An antibody Fv against sporulation initiation phosphotransferase F

A lysine on a helix of sporulation initiation phosphotransferase F, from Anatilimnocola aggregata, marked the site where both chains of this antibody Fv converged. In the starting model, a tyrosine from each chain lay against it, and a light-chain aspartate paired with its charge. Nothing was measured at the bench: every structure and outcome here was computed.

Target sequence: MPVIDTNILLVDDDTDTCDSMSDVFMDLGYTVDTAHDGASAVELSGGHHYLLALLDYNMPGMDGLELCRRLKIMRPNIVVALITGFTSITTTGEAAEAGIRCSFLKPVDFSLLMPLVEKIVGNFVSRRSSEGANTC

Starting Fv: VH: EVKLEESGGGLVQPGGSMKLSCAASGFNLRKVSMDWVRQSPEKGLEWVAEIKNKLLNYATNYAESVKGRFTISRDDSRSVVYLQMNNLKPEDTGIYYCTGEYYQYWGQGTTLTVSS VL: DIVLTQSPASLAVSLGQRATISCRASESLTQNMLQNLNWFQQKAGQPPKFLIYAGDLLASGVPARFSGSGSGTDFSLIIHPVEEDDTAVYFCQQDKKLPRTFGGGTKLEIK

Here is the predicted structure of the unmutated complex.
């Protein structure tokens, strides 16, 4: 099966948060998949190439750091950010060791998040344009 | 192919006005914030203004040196960004670049010369 | 305003060797674990071209011989091996705070 390119993977066990954030990104024209636990997120990543993963830290079963470790094994080039209500995790070496590149406090301030999203997704679009996208 | 094309530069006397345009193609302008950056031999690269997307209510910010004189705006339906420049000064002379997605795409620039 | 100081102002490097360009910020560019420092290349008569973001992430289409390192206030752009096409001025830029600011540039020449 061909692997599907999707801009953003959003993982949060709060379905209202996933739906709300997903709606914002899709209205702007981004492609988004959502998952509500780590197992589902890992399953999606088997069939998709994501550029950016936005992970909630505090999830039942598999927390955001363990999920990050698994995603980085599957997709070493994925950029992973935490979205968390807990500032203490963002100041420890544990997040960096797991492969987290940045973190955002809940409730998410899109003025802080969108620069990251634009850099990562824009970089992907530039690469495809630069490579002459195999649509010729 | 992403393209940003600036136009509207030229020679203008101090105190004059000029409006720059930046036509965008090859990406969805609605997704992104847009900026103007200028370049001169004396000051190098200098950020001038930004305008956020609809999600961020089209909020604008300006360098202190241009506040009150310059106005950035956008028309997402036409895929164009503008820079209205009033009360121009010799120190505004330079190449003006339109840039998007937090500096990932740049136009070729349009030159503004403010001189008597 | 955050001041970015680049060194050296100019650099001549033999083909195939290593070029290292430094950028020092007047305050830490770290926010939310992110290093808010970008690198650009500008060739004569052209606009700046995006090379590296977030301190060390390579922009699309940029050859692997470019790399970034550093954190906080001290950052480096490394080109190895240097090729003739690398003749340009290189700028660092911070996007942590408004006004966004650029370094003064480093001219690289291949001797």
């Amino acid at each position: 099966m061909p692997v599907i390119d999707t801009n953003i993977l959003l993982v949060d066990d709060d379905t209202d948060t996933c739906d709300s954030m997903s709606d914002v990104f899709m209205d702007l024209g981004y492609t988004v998949d959502t998952a509500h636990d780590g197992a589902s997120a890992v399953e999606l990543s088997g069939g998709h190439h994501y550029l950016l993963a936005l992970l909630d830290y505090n999830m039942p079963g598999m927390d955001g750091l363990e999920l990050c470790r698994r995603l980085k094994i599957m997709r070493p080039n994925i950029v992973v950010a935490l979205i968390t209500g807990f500032t203490s995790i963002t100041t420890t070496g544990e997040a960096a060791e797991a492969g987290i590149r940045c973190s955002f406090l809940k409730p998410v301030d899109f003025s802080l998040l969108m620069p990251l999203v634009e850099k990562i997704v824009g970089n992907f679009v530039s690469r495809r344009s630069s490579e002459g996208a195999n649509t010729c | 192919e992403v393209k940003l094309e600036e136009s509207g530069g030229g020679l203008v006397q101090p105190g004059g006005s000029m409006k720059l345009s930046c036509a965008a193609s090859g990406f969805n302008l609605r997704k992104v914030s847009m900026d103007w950056v200028r370049q001169s031999p004396e000051k190098g690269l200098e950020w001038v203004a930004e305008i956020k997307n609809k999600l961020l209510n089209y909020a604008t910010n300006y360098a202190e040196s241009v506040k009150g004189r310059f106005t950035i705006s956008r028309d997402d339906s036409r895929s164009v960004v503008y820079l209205q420049m009033n009360n121009l000064k010799p120190e505004d002379t330079g190449i003006y670049y339109c840039t998007g997605e937090y500096y990932q795409y740049w136009g070729q620039g349009t030159t503004l010369t403010v001189s008597s | 305003d955050i001041v970015l100081t680049q060194s050296p102002a100019s650099l001549a490097v033999s083909l195939g060797q290593r070029a290292t360009i430094s950028c020092r910020a007047s305050e830490s560019l770290t926010q939310n674990m992110l290093q808010n420092l970008n690198w650009f290349q500008q060739k004569a008569g052209q606009p700046p071209k995006f090379l590296i973001y977030a301190g060390d992430l390579l922009a699309s289409g940029v050859p692997a011989r470019f790399s970034g390192s550093g954190s906080g206030t001290d950052f480096s752009l490394i080109i190895h091996p240097v090729e003739e096409d690398d003749t340009a001025v290189y700028f660092c830029q911070q996007d942590k705070k408004l006004p966004r600011t650029f370094g003064g540039g480093t001219k690289l020449e291949i001797k």

Numbering runs sequentially along each chain and follows no antibody scheme. Binder residues are marked heavy or light, and all others are the target's.

The lysine was Lys119, and its neighbour Glu118 hydrogen-bonded to the backbone of CDR-H1. On one side, heavy Leu55 rested on a hydrophobic patch of Val24, Leu28, Phe110 and Met114. On the other, light Met33 lay against Thr90, Ala95, Ala96, Ile100 and Cys102, and light Asp56 formed a salt bridge with Arg101.

Trial 1 combined heavy Tyr102→Pro and Tyr105→Asn in CDR-H3 with light Asp56→Leu and Ser60→Leu in CDR-L2, and computed binding went down. The proline no longer reached Pro115, and the asparagine lost the hydrogen bond to Gly122. The leucines gave up the Arg101 salt bridge and the bonds to Asn123 and Arg127, with light Leu60 meeting Phe124 instead. The pose shifted too. Lost polar contacts probably contributed, and the start remained the running best.

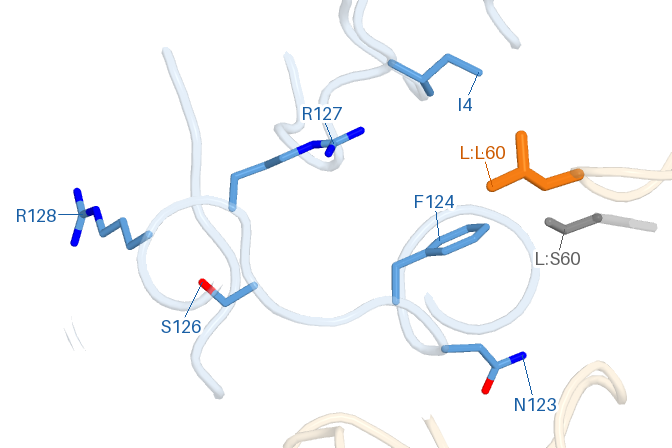
Light Ser60→Leu near Asn123, Phe124 and Arg127, with the old side chain gray, the new one orange and target residues blue. Here and below, any dashes link polar atoms that lie close in one sampled model; a bond that most other predictions lack is treated as absent in the text.

Trial 2, heavy Asn28→Ile with light Leu57→Phe, was predicted to bind far worse. The CDR-H1 asparagine had only grazed Leu28, while the CDR-L2 leucine had leaned on Arg101. A rigid ring may have fitted poorly there, but the variant could not be placed reliably, leaving the cause open.

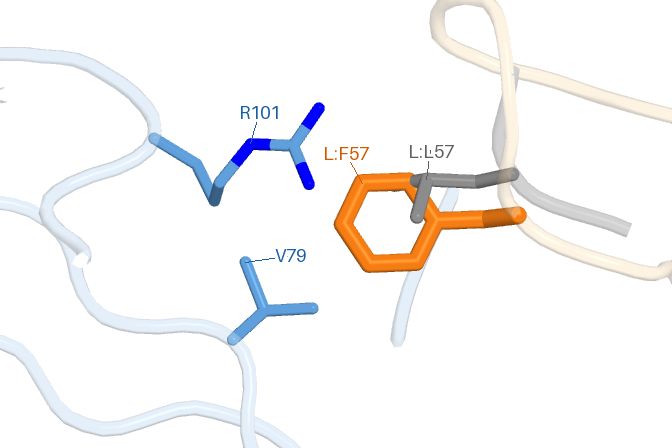
Light Leu57→Phe beside Val79 and Arg101.

With heavy Asn53→Asp and Leu55→Gln plus light Met33→Phe and Asp56→Tyr in trial 3, predicted affinity was much lower. No dependable pose emerged, so only the old contacts offered clues. The changes put a charge near Glu118, a polar amide on the hydrophobic patch and a ring in the methionine's place, and removed the charged partner of Arg101. Any of these could have hurt.

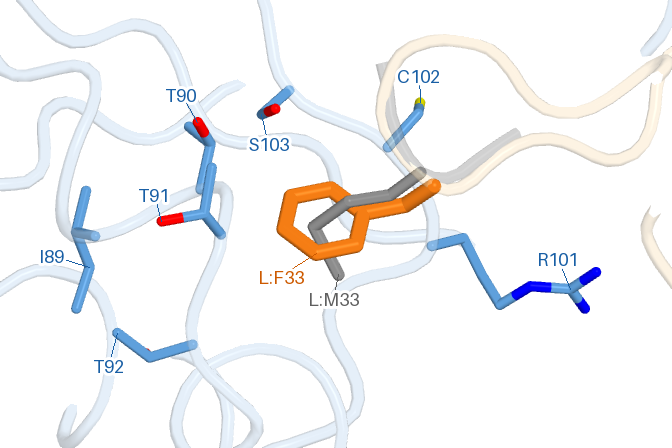
Light Met33→Phe, laid onto the earlier design's pose, near Thr90, Thr92 and Cys102.

Trial 4 made one change in CDR-H3, heavy Glu101→Ala, and computed binding went up. Neither side chain made much contact, but the glutamate had sat near Glu118, so removing it plausibly eased charge repulsion or crowding. Elsewhere, heavy Val2, Phe27 and Tyr105 gathered against Phe124, while light Ser60 lost its bonds to Asn123. This became the running best.

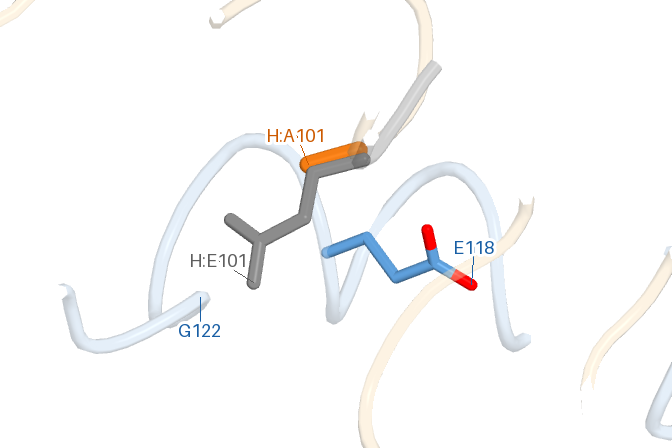
Heavy Glu101→Ala beside Glu118 and Gly122.

Heavy Lys31→Tyr and light Met33→Gly, in trial 5, sent computed binding sharply down. The CDR-H1 lysine had lain along Gly29 and Tyr30, and the CDR-L1 methionine had covered the surface around Ala95 and Cys102. Glycine would leave that surface bare and loosen the loop, though without a trustworthy pose this remained a guess.

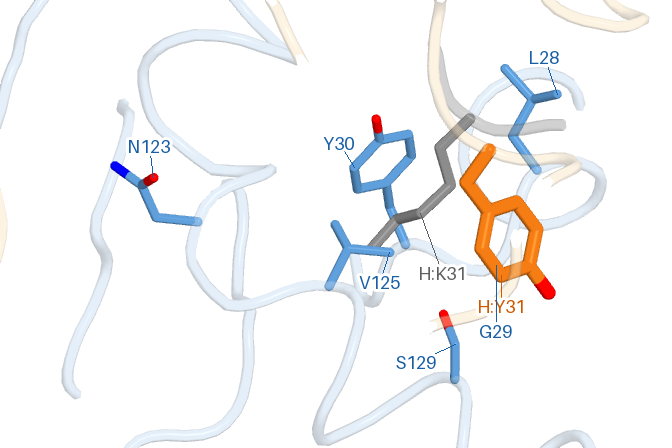
Heavy Lys31→Tyr near Leu28, Gly29 and Tyr30.

Trial 6, light Asn32→Leu in CDR-L1, left predicted affinity about the same and was not kept. A side-chain hydrogen bond to Ser103 gave way to packing against Phe104. The backbone-to-backbone bond with Ser103, which either residue can make, persisted.

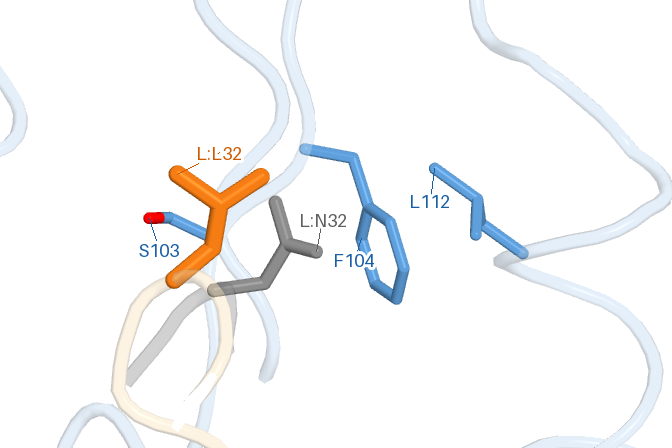
Light Asn32→Leu beside Ser103, Phe104 and Leu112.

Trial 7 brought heavy Lys31→Ala, Ser33→Thr and Gln104→Leu together with light Arg100→Tyr, and was predicted to bind better. The alanine kept the backbone bond to Tyr30 and touched Leu28, while the threonine preserved the serine's bonds to Glu118. The leucine exchanged hydrogen bonds to the Glu118 and Lys119 backbone for packing against Gly122 and Asn123. Light position 100, in CDR-L3, had no lasting contact before or after. Light Ser60 regained Asn123 as the Phe124 contacts disappeared. All four changes were carried forward, their separate contributions unknown.

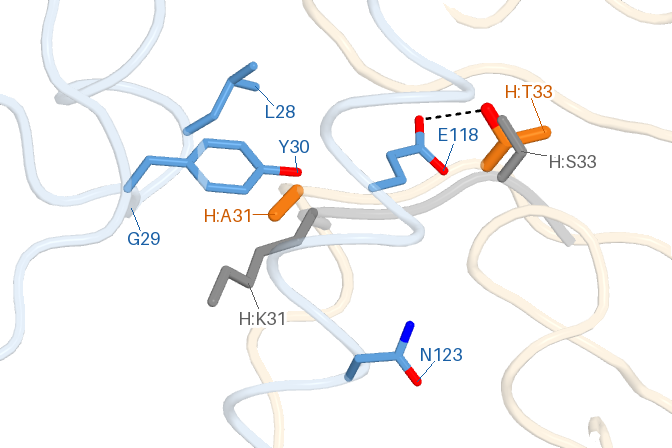
Heavy Lys31→Ala and Ser33→Thr with Leu28, Tyr30 and Glu118.

Heavy Ala31→Ile and Ala101→Asn followed in trial 8, and predicted affinity was lower. The isoleucine held on to Leu28 but lost Tyr30, backbone bond included. The asparagine bonded to the backbone of Glu118 where alanine had simply nestled against that residue. Both positions seemed to suit small side chains, and the alanines stayed.

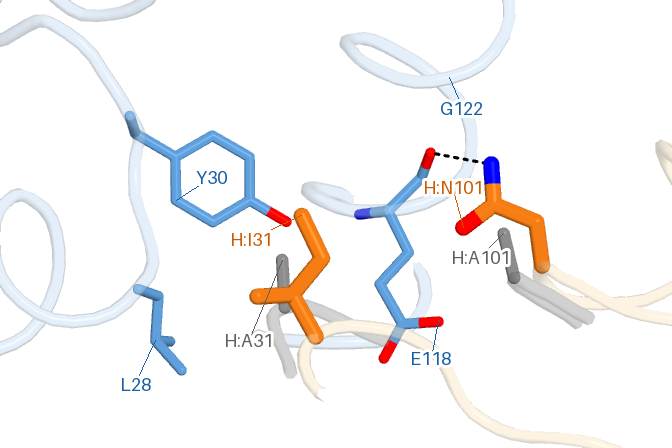
Heavy Ala31→Ile and Ala101→Asn with Leu28, Tyr30, Glu118 and Gly122.

Trial 9 paired heavy Leu29→Phe in CDR-H1 with heavy Tyr103→Phe in CDR-H3, and predicted affinity was higher. Neither position engaged the target steadily in either form. Light Leu34 picked up Arg101, while CDR-H1 lost some contact with Tyr30 and Glu118. The contacts did not explain the gain, which may have come from packing within the Fv. The pair joined the running best.

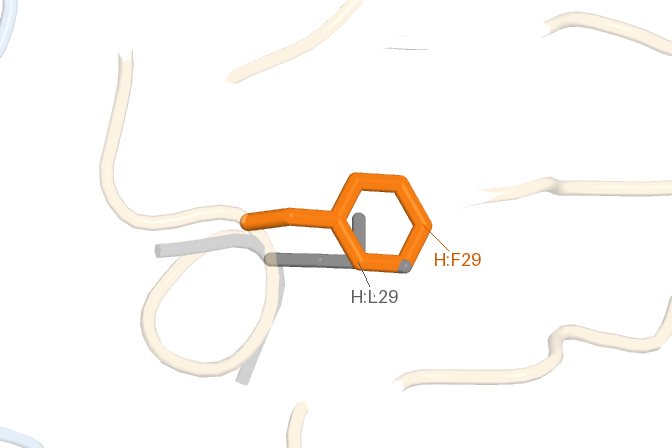
Heavy Leu29→Phe, with no target residue near enough to draw.

After heavy Arg30→Lys in trial 10, computed binding hardly moved. This CDR-H1 position still touched Leu28 but no longer bonded to the Asp27 backbone, suggesting that the bond mattered little. The arginine was retained.

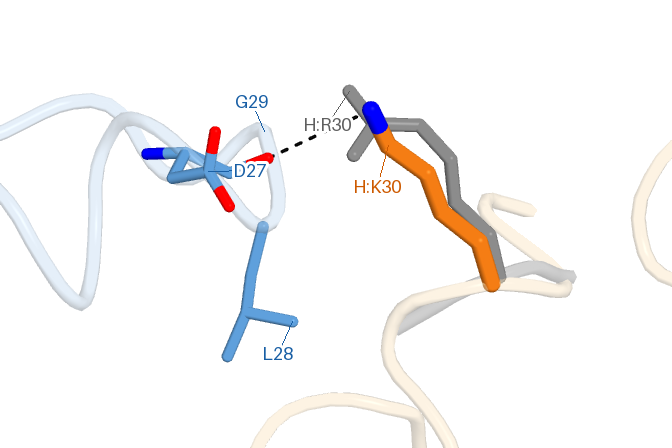
Heavy Arg30→Lys beside Asp27, Leu28 and Gly29.

Trial 11, with heavy Gly26→His and Tyr105→Phe and light Tyr53→Trp and Leu58→Phe, was predicted to bind about as well as the running best. The framework tryptophan added Leu116 to the tyrosine's contacts with Lys119 and Ile120. Heavy Phe105, lacking a hydroxyl, stayed against Gly122 without the hydrogen bond, and the other two positions remained peripheral. Gains and losses may have cancelled, and nothing was kept.

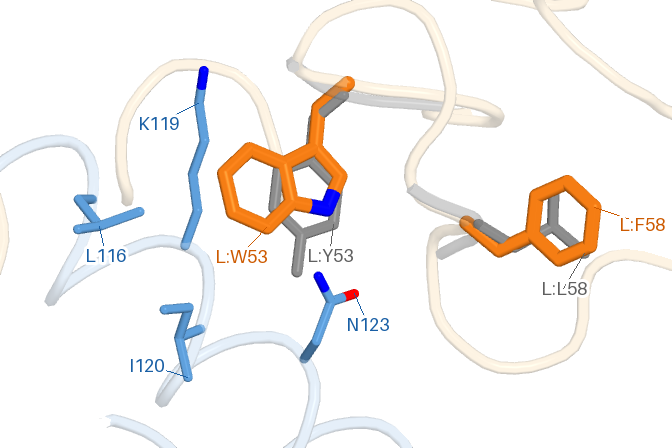
Light Tyr53→Trp and Leu58→Phe near Leu116, Lys119, Ile120 and Asn123.

Light Asn32→Arg, in trial 12, made no appreciable difference to predicted affinity and was set aside. The longer side chain stretched across Ser103, Phe104 and Leu112, while its CDR-L1 neighbours shed some packing. As with leucine, the backbone bond to Ser103 survived, which probably explained the tolerance here.

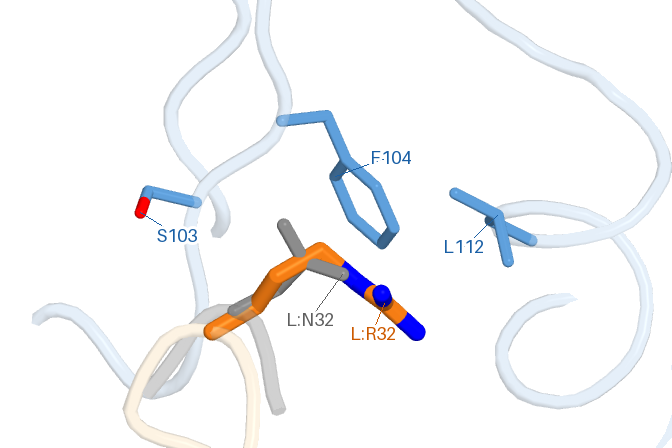
Light Asn32→Arg with Ser103, Phe104 and Leu112.

Trial 13 introduced heavy Thr33→Ser and Leu56→Phe with light Thr30→Leu and Asp95→Glu, and computed binding stayed roughly level. The serine kept only its backbone bond to Glu118, while the CDR-H2 phenylalanine reached Met114 in addition to Phe110 and Ser111. The CDR-L3 glutamate maintained the Lys119 salt bridge, and light position 30 still made no steady contact. The running best stood.

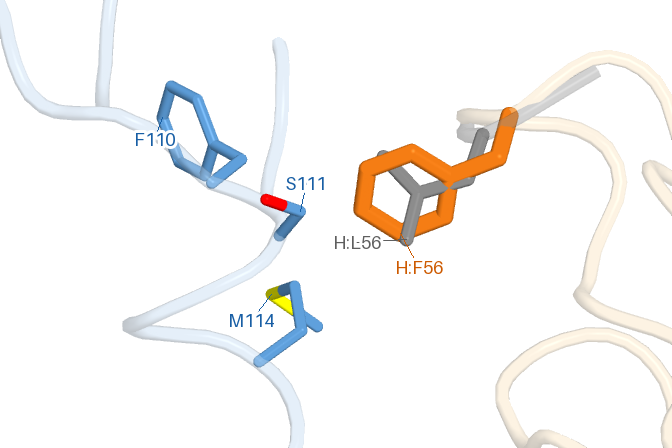
Heavy Leu56→Phe beside Phe110, Ser111 and Met114.

In trial 14, heavy Ala101→Glu and Tyr105→His came with light Met33→Thr and Asn38→Tyr, and the variant was predicted to bind far worse. The threonine bonded to the Arg101 backbone but lost the methionine's broad packing, and the histidine drew away from Gly122. The glutamate bonded to Gly122 and the tyrosine met Lys119, evidently without compensating. Losing the methionine and reversing trial 4 were the likeliest causes.

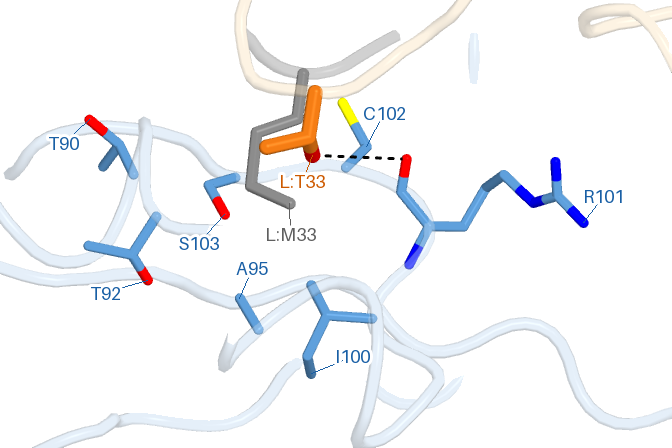
Light Met33→Thr near Thr92, Ala95, Arg101 and Cys102.

Trial 15, heavy Arg30→Ile with light Tyr53→Asp, left predicted affinity essentially unchanged and was not adopted. The isoleucine only brushed Asp27 and Leu28, though heavy Lys54 now paired with Asp27. The aspartate lost Ile120 but formed a salt bridge with Lys119, so charge pairing may have made up for lost packing.

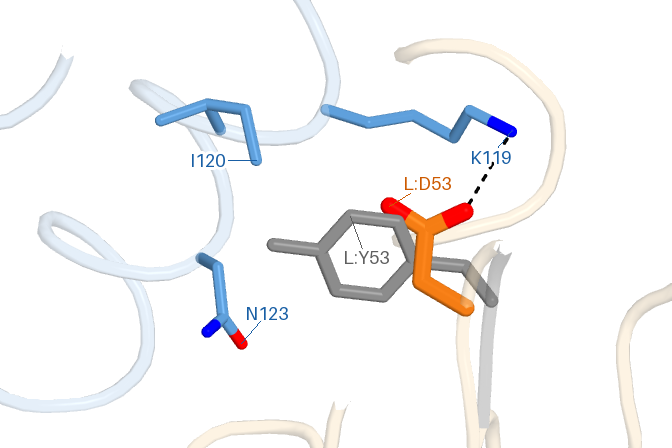
Light Tyr53→Asp beside Lys119, Ile120 and Asn123.

The best design overall came from trial 9 and was predicted to bind far better than the start, with a confidently modelled interface. It carried heavy Leu29→Phe, Lys31→Ala, Ser33→Thr, Glu101→Ala, Tyr103→Phe and Gln104→Leu, plus light Arg100→Tyr.

Final Fv: VH: EVKLEESGGGLVQPGGSMKLSCAASGFNFRAVTMDWVRQSPEKGLEWVAEIKNKLLNYATNYAESVKGRFTISRDDSRSVVYLQMNNLKPEDTGIYYCTGAYFLYWGQGTTLTVSS VL: DIVLTQSPASLAVSLGQRATISCRASESLTQNMLQNLNWFQQKAGQPPKFLIYAGDLLASGVPARFSGSGSGTDFSLIIHPVEEDDTAVYFCQQDKKLPYTFGGGTKLEIK

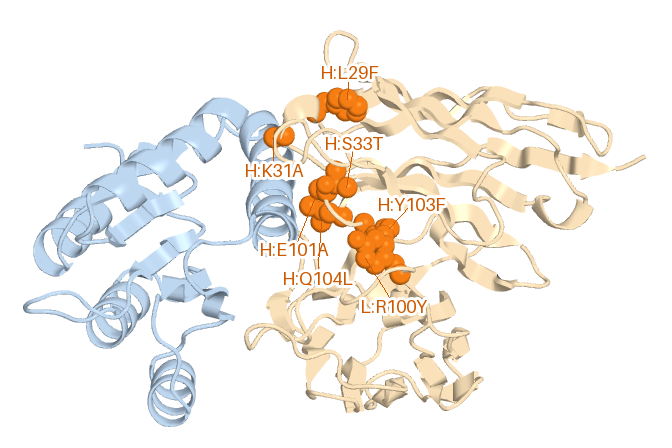
The final complex, with the target pale blue, the binder pale orange and side chains that differ from the start as orange spheres.

The predictions favored a binder that met Glu118 with hydrogen bonds from heavy position 33 and an alanine at heavy 101, the only change that helped when tested alone. Lys119 paired with either acid at light 95. On the flanks, the best models kept hydrophobic side chains at heavy 55 and 56, aspartate at light 56 opposite Arg101, and a long, flexible methionine at light 33. Every replacement of that methionine accompanied a large fall in computed binding, although none was made alone.

On evidence from combined changes, the predictions also favored alanine at heavy 31, leucine at heavy 104 and phenylalanines at heavy 29 and 103. Heavy 30 and light 32 and 53 tolerated varied chemistry, and extra contacts there brought no clear gain. They argued against glutamate at heavy 101 and, less certainly, against bulk at heavy 31, a polar residue at heavy 55, or stripping CDR-L2 of its polar contacts.